# A nanobody against a bacterial DNA-binding protein

The starting design is a nanobody of 121 residues, set against a largely helical surface of a bacterial DNA-binding protein.

Target sequence: MSTRHLPAQVGDLPPIGRPANSALLAAGLTSLAAVAAMGRRELLAMHGVGPKAIRILEEAIAERGLEFAD

Starting design: EVQLLESGGGLVQPGGSLRLSCAASGFTVSSYLLSWVRQAPGKGPEWVSGINPKTGRTYYADSVKGRFTISRDNSKNTLYLQMNSLRAEDTAVYYCARHVLTGRTGLLMYRGQGTLVTVSS

Co-folded model of the target and the binder:
């Protein structure tokens, strides 16, 4: 797969499904730290990001010693 | 109408410091997730640091944590990145970026032209 224009740091996002992953990448949220900085409320409002994706992200964020901003 | 203008880059020796600025216009900096993203030669963009608009909480990539500090001055509508203990690996063009706060479709990230930071002896 060619990734000529993909961000170099994409790899710490957990498996959250294609719709959620695509939405986060399109918003430039390419790492768990960036996702945590955005906050749950705004993420859940994004098309393609549902409650299951938020729960998976929350667990991954906690494993890194981080918390959602909200 | 949305504009982001980065400045403050330059040539610095390892261990040195720089402060980057990002002047924003066409929107209020306190209304959006703002971040610094960098792109090293031959590599893709790397998210560096961000600040949540509502809470002011700051986040950093592991590679810069403890060395870089993001801040903003709402009265000047400006975002800053204080970079200390610079390393050769920090050499990149640094961009200020605005992320969407809502889940609306369309352009979800804006960035400026960038400012070059070169860390070299």
């Amino acid at each position: 797969m060619s990734t000529r224009h993909l961000p170099a740091q994409v790899g710490d996002l957990p498996p959250i499904g294609r719709p959620a992953n695509s939405a986060l990448l399109a918003a430039g949220l390419t790492s768990l730290a960036a996702v945590a900085a955005m906050g749950r409320r705004e993420l859940l409002a994004m098309h393609g990001v549902g409650p299951k994706a938020i729960r998976i992200l929350e667990e991954a964020i906690a494993e890194r010693g981080l918390e959602f901003a909200d | 109408e949305v504009q982001l203008l980065e400045s403050g880059g330059g040539l610095v020796q390892p261990g040195g410091s720089l402060r980057l600025s990002c002047a924003a216009s066409g929107f209020t900096v306190s209304s959006y997730l703002l971040s610094w993203v960098r792109q090293a030669p031959g590599k893709g963009p790397e998210w560096v640091s961000g600040i949540n608009p509502k809470t002011g909480r700051t986040y950093y990539a592991d590679s810069v944590k403890g060395r870089f500090t993001i801040s903003r001055d709402n009265s000047k509508n400006t975002l800053y990145l204080q970079m200390n203990s610079l390393r050769a690996e920090d050499t990149a063009v640094y961009y200020c970026a605005r992320h969407v706060l809502t889940g609306r479709t369309g352009l979800l990230m804006y960035r400026g032209q960038g400012t070059l930071v070169t860390v070299s002896s």

All structures here, and all gains, losses and ties, are computed rather than measured. Numbering runs sequentially along each chain and follows no antibody scheme.

Binder Leu33 in CDR1 and Trp47 in the framework cover a nonpolar patch formed by target Ala33, Ala34, Ala37 and Met38. CDR2 hydrogen-bonds to the target's backbone through Asn52 and Tyr59, while its Lys54 and Arg57 form salt bridges with target Glu42 and Glu67, respectively. CDR3 meets target Ala26 to Leu29, Met38 and Glu42. Each round makes one substitution in the reference, the best design so far.

1. The predicted effect of Leu101Thr on binding is strongly detrimental. In the reference, this CDR3 leucine rests against target Met38 and Glu42, whereas the variant has no reliably placed complex. The shorter side chain may give up nonpolar contact that this design needs.

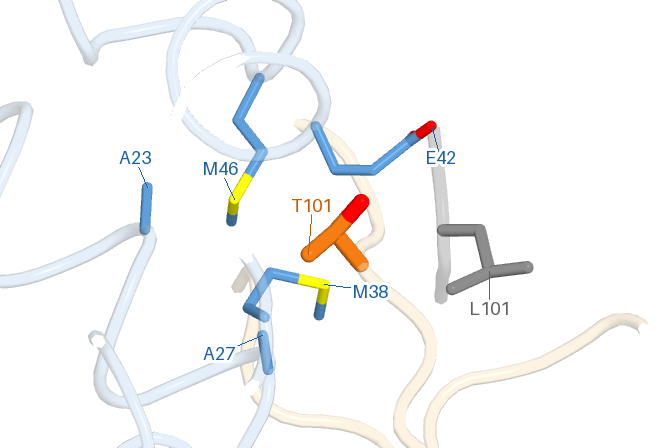
Leu101Thr is overlaid on the earlier pose, with the old side chain gray, the new one orange and target residues, including Met38, Glu42 and Met46, blue. Here and below, any dashes link polar atoms that lie close in one sampled model; the text counts only contacts that most of the models share.

2. Our model suggests that Arg57Tyr greatly hinders recognition of the target. The CDR2 arginine pairs with target Glu67 and lies against Ala69. The variant's placement is uncertain, but a neutral ring cannot make that salt bridge, which is a likely cause.

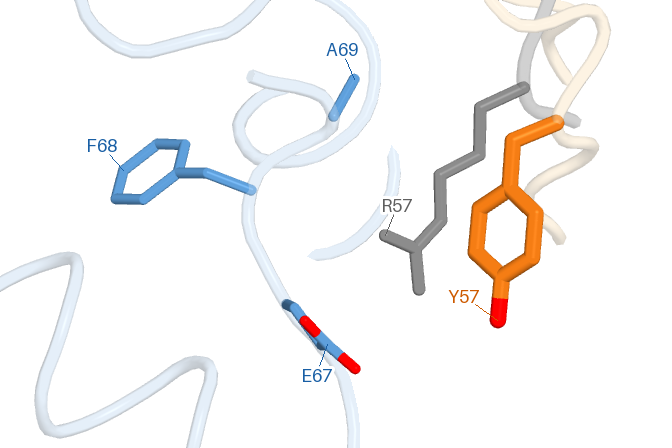
Arg57Tyr is shown beside target Glu67, Phe68 and Ala69.

3. Where Val100Trp is made, predicted affinity falls steeply. This CDR3 valine has no consistent contact with the target, and the variant yields no dependable complex, so contacts do not explain the loss. The bulky indole may disturb the loop between binder His99 and Leu101, both of which touch the target.

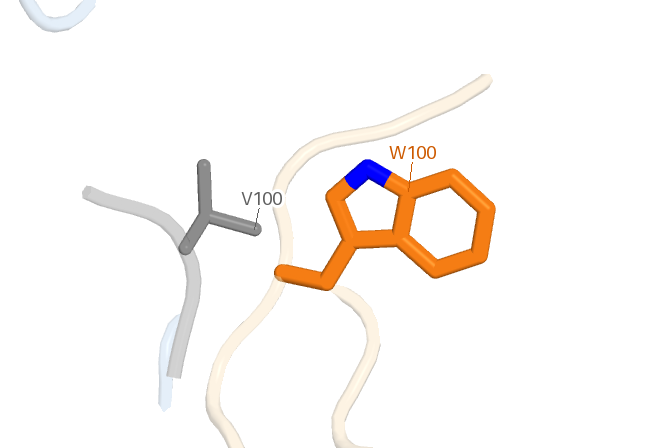
Val100Trp is overlaid on the earlier pose, with no target residue near enough to draw.

4. Computationally, the binder carrying Tyr59Leu binds far less well than the reference. The CDR2 tyrosine lies across target Ala36, Ala37, Glu67 and Ala69, hydrogen-bonding to the backbone of the last two. No clear binding geometry emerges with leucine, which lacks both the broad ring and the hydroxyl that probably suit this site.

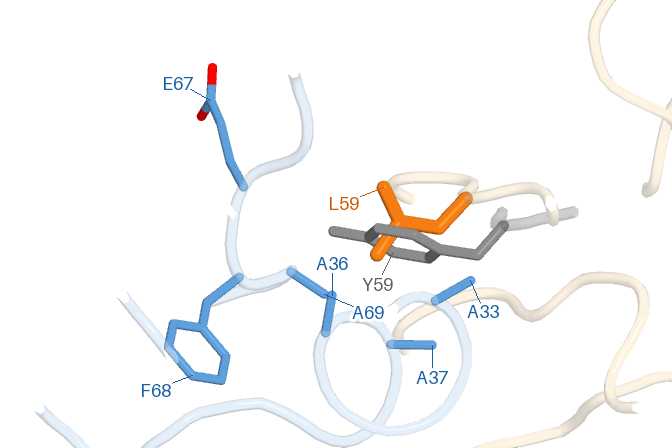
Tyr59Leu appears with target Ala36, Ala37, Glu67 and Ala69.

5. The change is Arg57Gln, and the modelled hold on the target is much looser. Glutamine is polar and flexible, but shorter than arginine and uncharged. Although the variant cannot be placed with confidence, a second loss here supports a role for charge pairing with target Glu67.

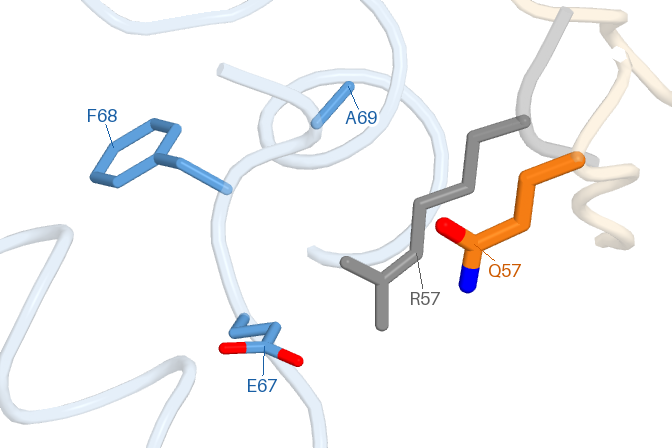
Arg57Gln is drawn next to target Glu67, Phe68 and Ala69.

6. Grafting Leu33Ile onto the reference greatly loosens its predicted grip. The CDR1 leucine sits on target Ala37 and Met38, and its isomer gives no trustworthy complex. Since size and hydrophobicity hardly change, shape is the likely issue: isoleucine branches closer to the backbone.

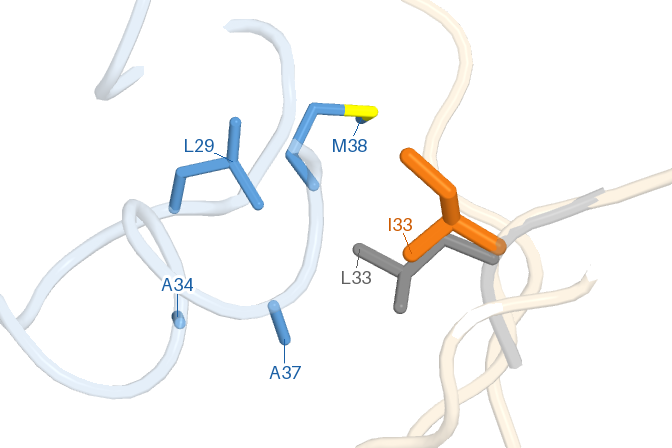
Leu33Ile is superimposed on the earlier pose near target Ala34, Ala37 and Met38.

7. The computed effect of Tyr59His on binding is severely unfavorable. The variant's contacts are undetermined. Histidine keeps an aromatic ring, but is probably too short to span the target's Ala36, Ala37 and the backbone at Glu67 and Ala69 as tyrosine does.

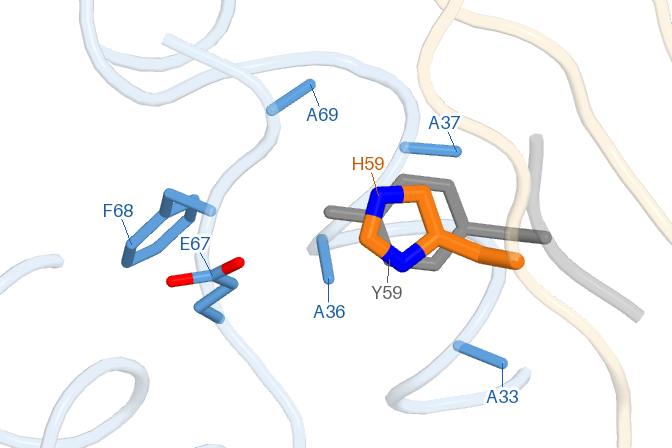
Tyr59His is shown among target Ala36, Ala37, Glu67 and Ala69.

8. Our model suggests that Leu101Arg hinders recognition. Arginine could in principle pair with target Glu42, but no convincing arrangement replaces the leucine's contacts with that residue and Met38. A long, charged side chain may fit poorly beside the target's methionine and positive Arg41.

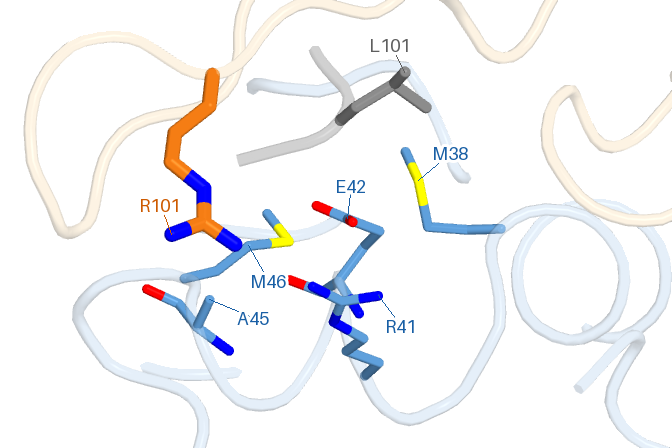
Leu101Arg is laid onto the earlier pose beside target Met38, Arg41 and Glu42.

9. Where Leu108Ile is made, expected affinity drops sharply. The CDR3 leucine touches target Ala26, while the variant finds no well-defined position. Moving the branch may spoil that fit or alter the loop's shape. The starting design is still the reference.

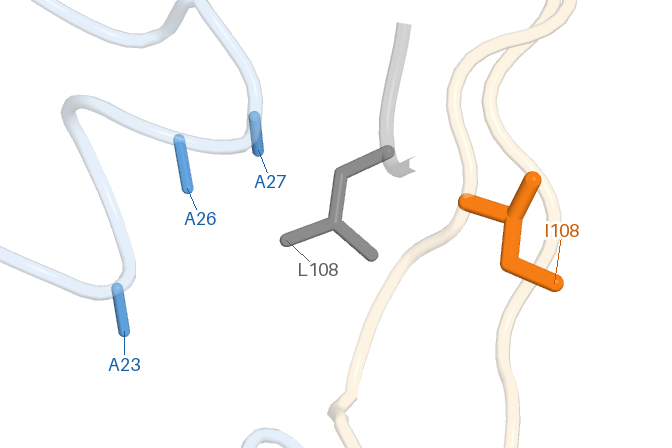
Leu108Ile appears beside target Ala23, Ala26 and Ala27.

10. Computationally, the binder carrying Pro53His binds better than the reference and replaces it. The CDR2 proline makes no lasting target contact, whereas histidine hydrogen-bonds to target Glu42. Binder Arg57 also gains packing against target Glu67. The added polar partner for an acidic side chain plausibly explains the gain, though removing proline may also relax the loop.

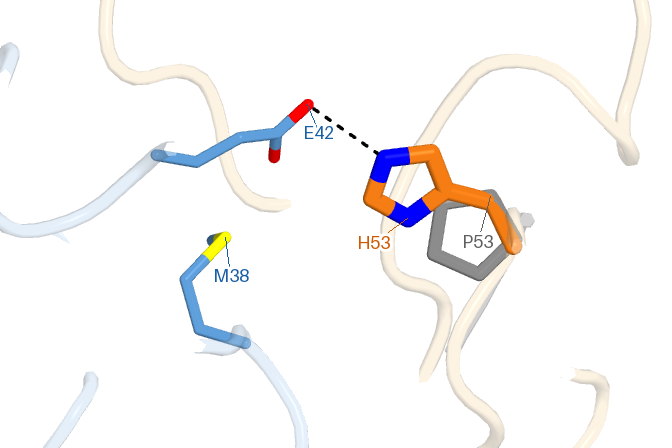
Pro53His is shown with target Met38 and Glu42.

11. With Thr55Asp, the predicted hold on the target is looser. The CDR2 threonine hydrogen-bonds to the backbone of target Ala69. Aspartate instead touches Ala69 and Asp70 and bonds to the backbone of the latter. This exchange puts a negative charge near an acidic target residue, which may outweigh the new contacts.

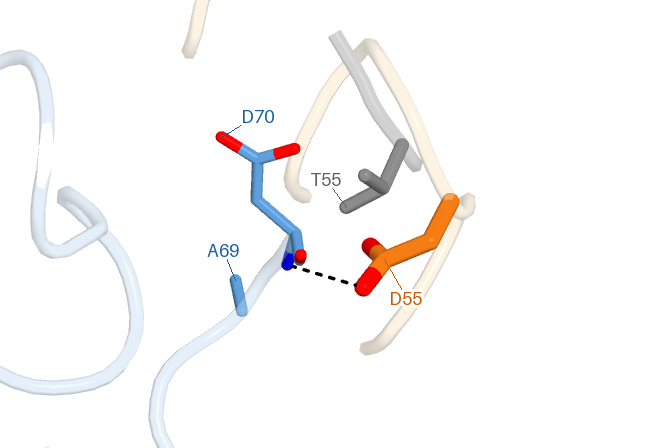
Thr55Asp is drawn beside target Ala69 and Asp70.

12. Grafting Leu34Met onto the reference improves its modelled grip, and the substitution is kept. Neither side chain at this CDR1 position steadily touches the target, so contacts offer no explanation. This position usually faces the nanobody's core, where methionine might better support the binding loops.

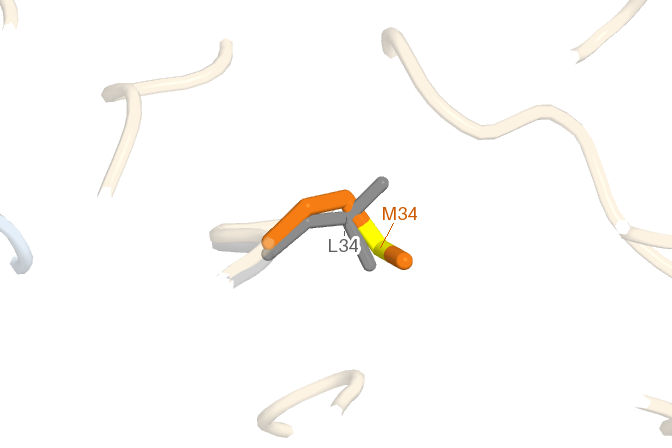
Leu34Met is shown with no target residue close enough to draw.

13. The effect of Tyr59Lys on binding is predicted to be highly detrimental. The reference tyrosine covers target Ala36, Ala37 and Ala69 and bonds to the backbone at Glu67 and Ala69. Lysine gives no reliable complex despite the nearby glutamate, suggesting that charge cannot stand in for tyrosine's shape and hydrogen bonding.

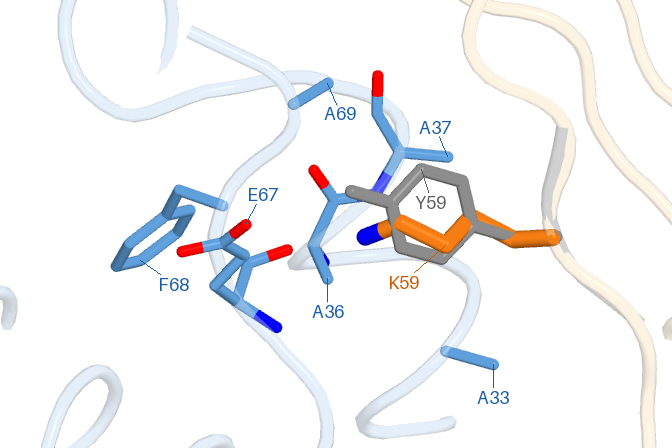
Tyr59Lys is overlaid on the earlier pose near target Ala36, Ala37, Glu67 and Ala69.

14. Our model suggests that His99Leu seriously impairs recognition. The CDR3 histidine bonds to the backbone of target Ala27 and nestles against Gly28 and Leu29, while leucine touches only Met38. Binder Asn52 and His53 also lose their hydrogen bonds to target Met38 and Glu42, respectively, and binder Leu108 leaves target Ala26. The histidine thus appears to help align the wider interface.

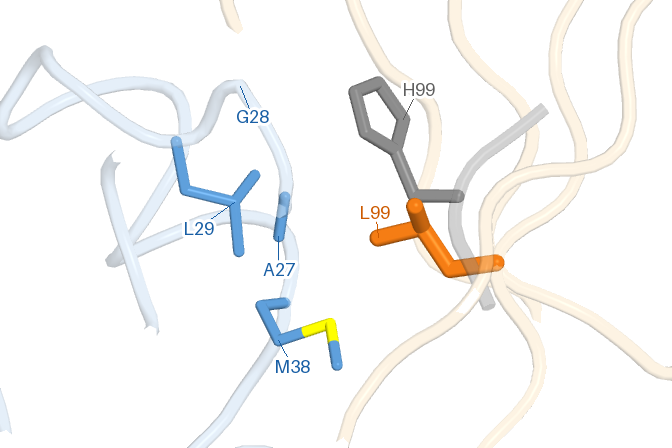
His99Leu appears with target Ala27, Gly28, Leu29 and Met38.

15. Where Leu33Arg is made, computed affinity plunges. The leucine's fit on target Ala37 and Met38 gives way to an uncertain complex. Burying a long, charged group on this nonpolar patch is probably costly, and together with round 6 the result points to a need for leucine's particular shape.

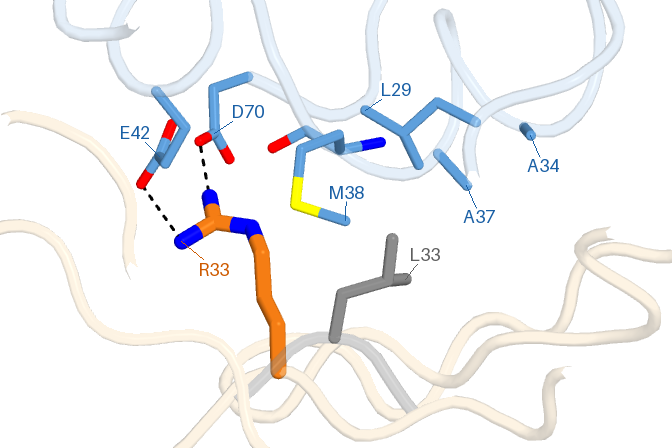
Leu33Arg is drawn with target Ala37, Met38, Glu42 and Asp70.

16. Computationally, the binder carrying Leu101Thr binds better than the reference and takes its place. Leucine at this stage contacts target Met38, Glu42, Leu43 and Met46. Threonine keeps all but Leu43 and adds a hydrogen bond to the backbone of Glu42. The same substitution fares very badly in round 1, before Pro53His/Leu34Met. One or both may seat the binder so that the new bond can form, but their contributions are not separated.

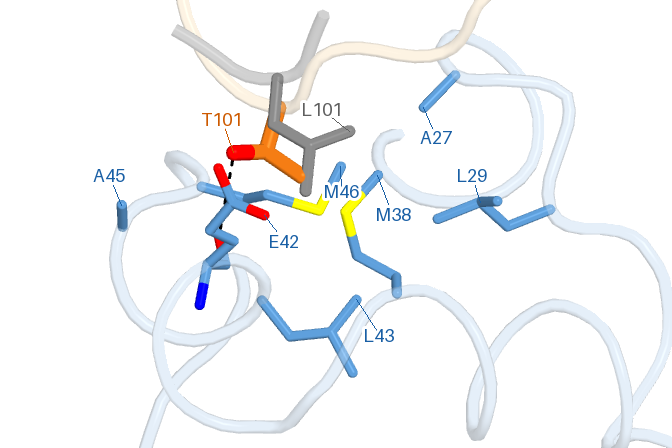
Leu101Thr is shown among target Met38, Glu42, Leu43 and Met46.

17. The change is Thr55Ser, and the predicted hold is about the same, so threonine stays. Both residues hydrogen-bond to the backbone of target Ala69. The small hydroxyl side chain seems to be what matters, with the methyl group adding little.

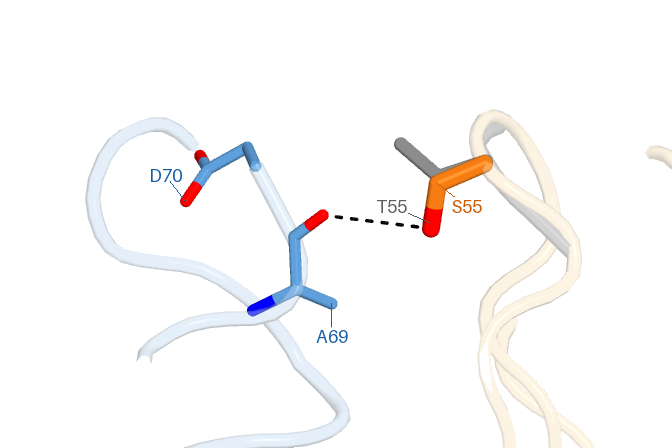
Thr55Ser appears next to target Ala69 and Asp70.

18. Grafting Thr101Phe onto the reference greatly weakens its computed grip. The ring lies on target Ala45 and Met46, giving up threonine's contacts with Met38 and Glu42, including the backbone bond. Binder Leu107 and Tyr59 gain some packing, but binder His99 parts from target Gly28 and Leu29, and binder Thr102 from target Ala45. The extra bulk seems to displace CDR3.

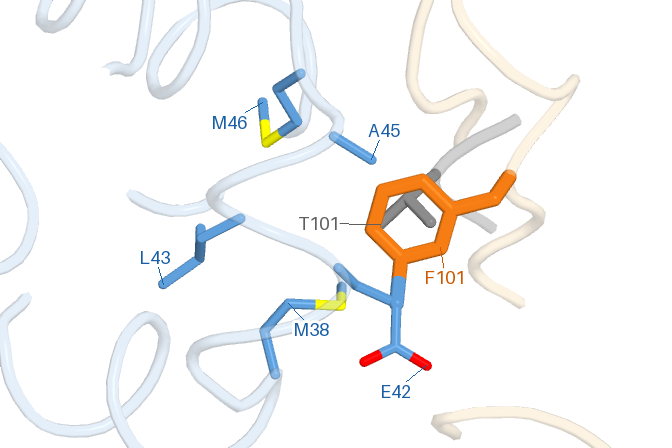
Thr101Phe is shown with the old binder laid onto the new pose, near target Met38, Glu42, Ala45 and Met46.

The best design carries Leu34Met/Pro53His/Leu101Thr. It is predicted to bind far better than the start, and its interface is modelled with confidence.

Final design: EVQLLESGGGLVQPGGSLRLSCAASGFTVSSYLMSWVRQAPGKGPEWVSGINHKTGRTYYADSVKGRFTISRDNSKNTLYLQMNSLRAEDTAVYYCARHVTTGRTGLLMYRGQGTLVTVSS

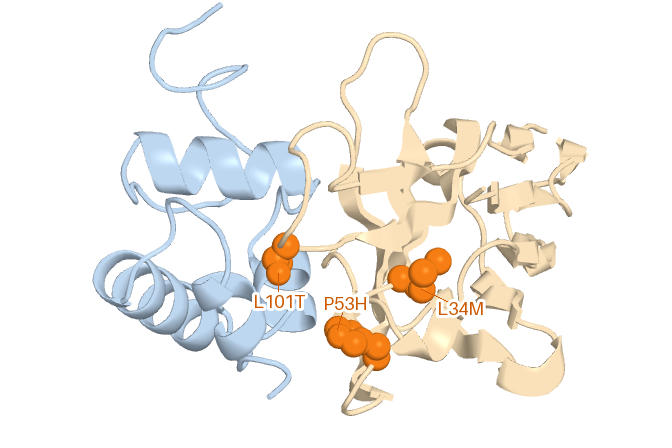
The final complex has the target in pale blue and the binder in pale orange, with the Leu34Met/Pro53His/Leu101Thr side chains as orange spheres.

Against this target, the predictions favor closely fitted nonpolar contacts surrounded by hydrogen bonds, mostly to its backbone. They favor leucine at binder position 33, over target Ala37 and Met38, and at position 108, over target Ala26 and Ala27. Binder Tyr59 and His99 each combine ring packing with backbone bonding, while binder Arg57 supplies a positive charge for target Glu67. Binder Trp47 and Asn52 also sit in the interface but are untested.

Around these, the preferred binder has histidine at 53 to reach target Glu42, threonine or serine at 55, and methionine at 34. Threonine is favored at 101 with His53 and Met34 present, but not in the starting design. The predictions disfavor isoleucine at 33 or 108, neutral replacements at 57, leucine at 99, bulky rings at 100 or 101, and the charged residues tried at 33, 55, 59 and 101.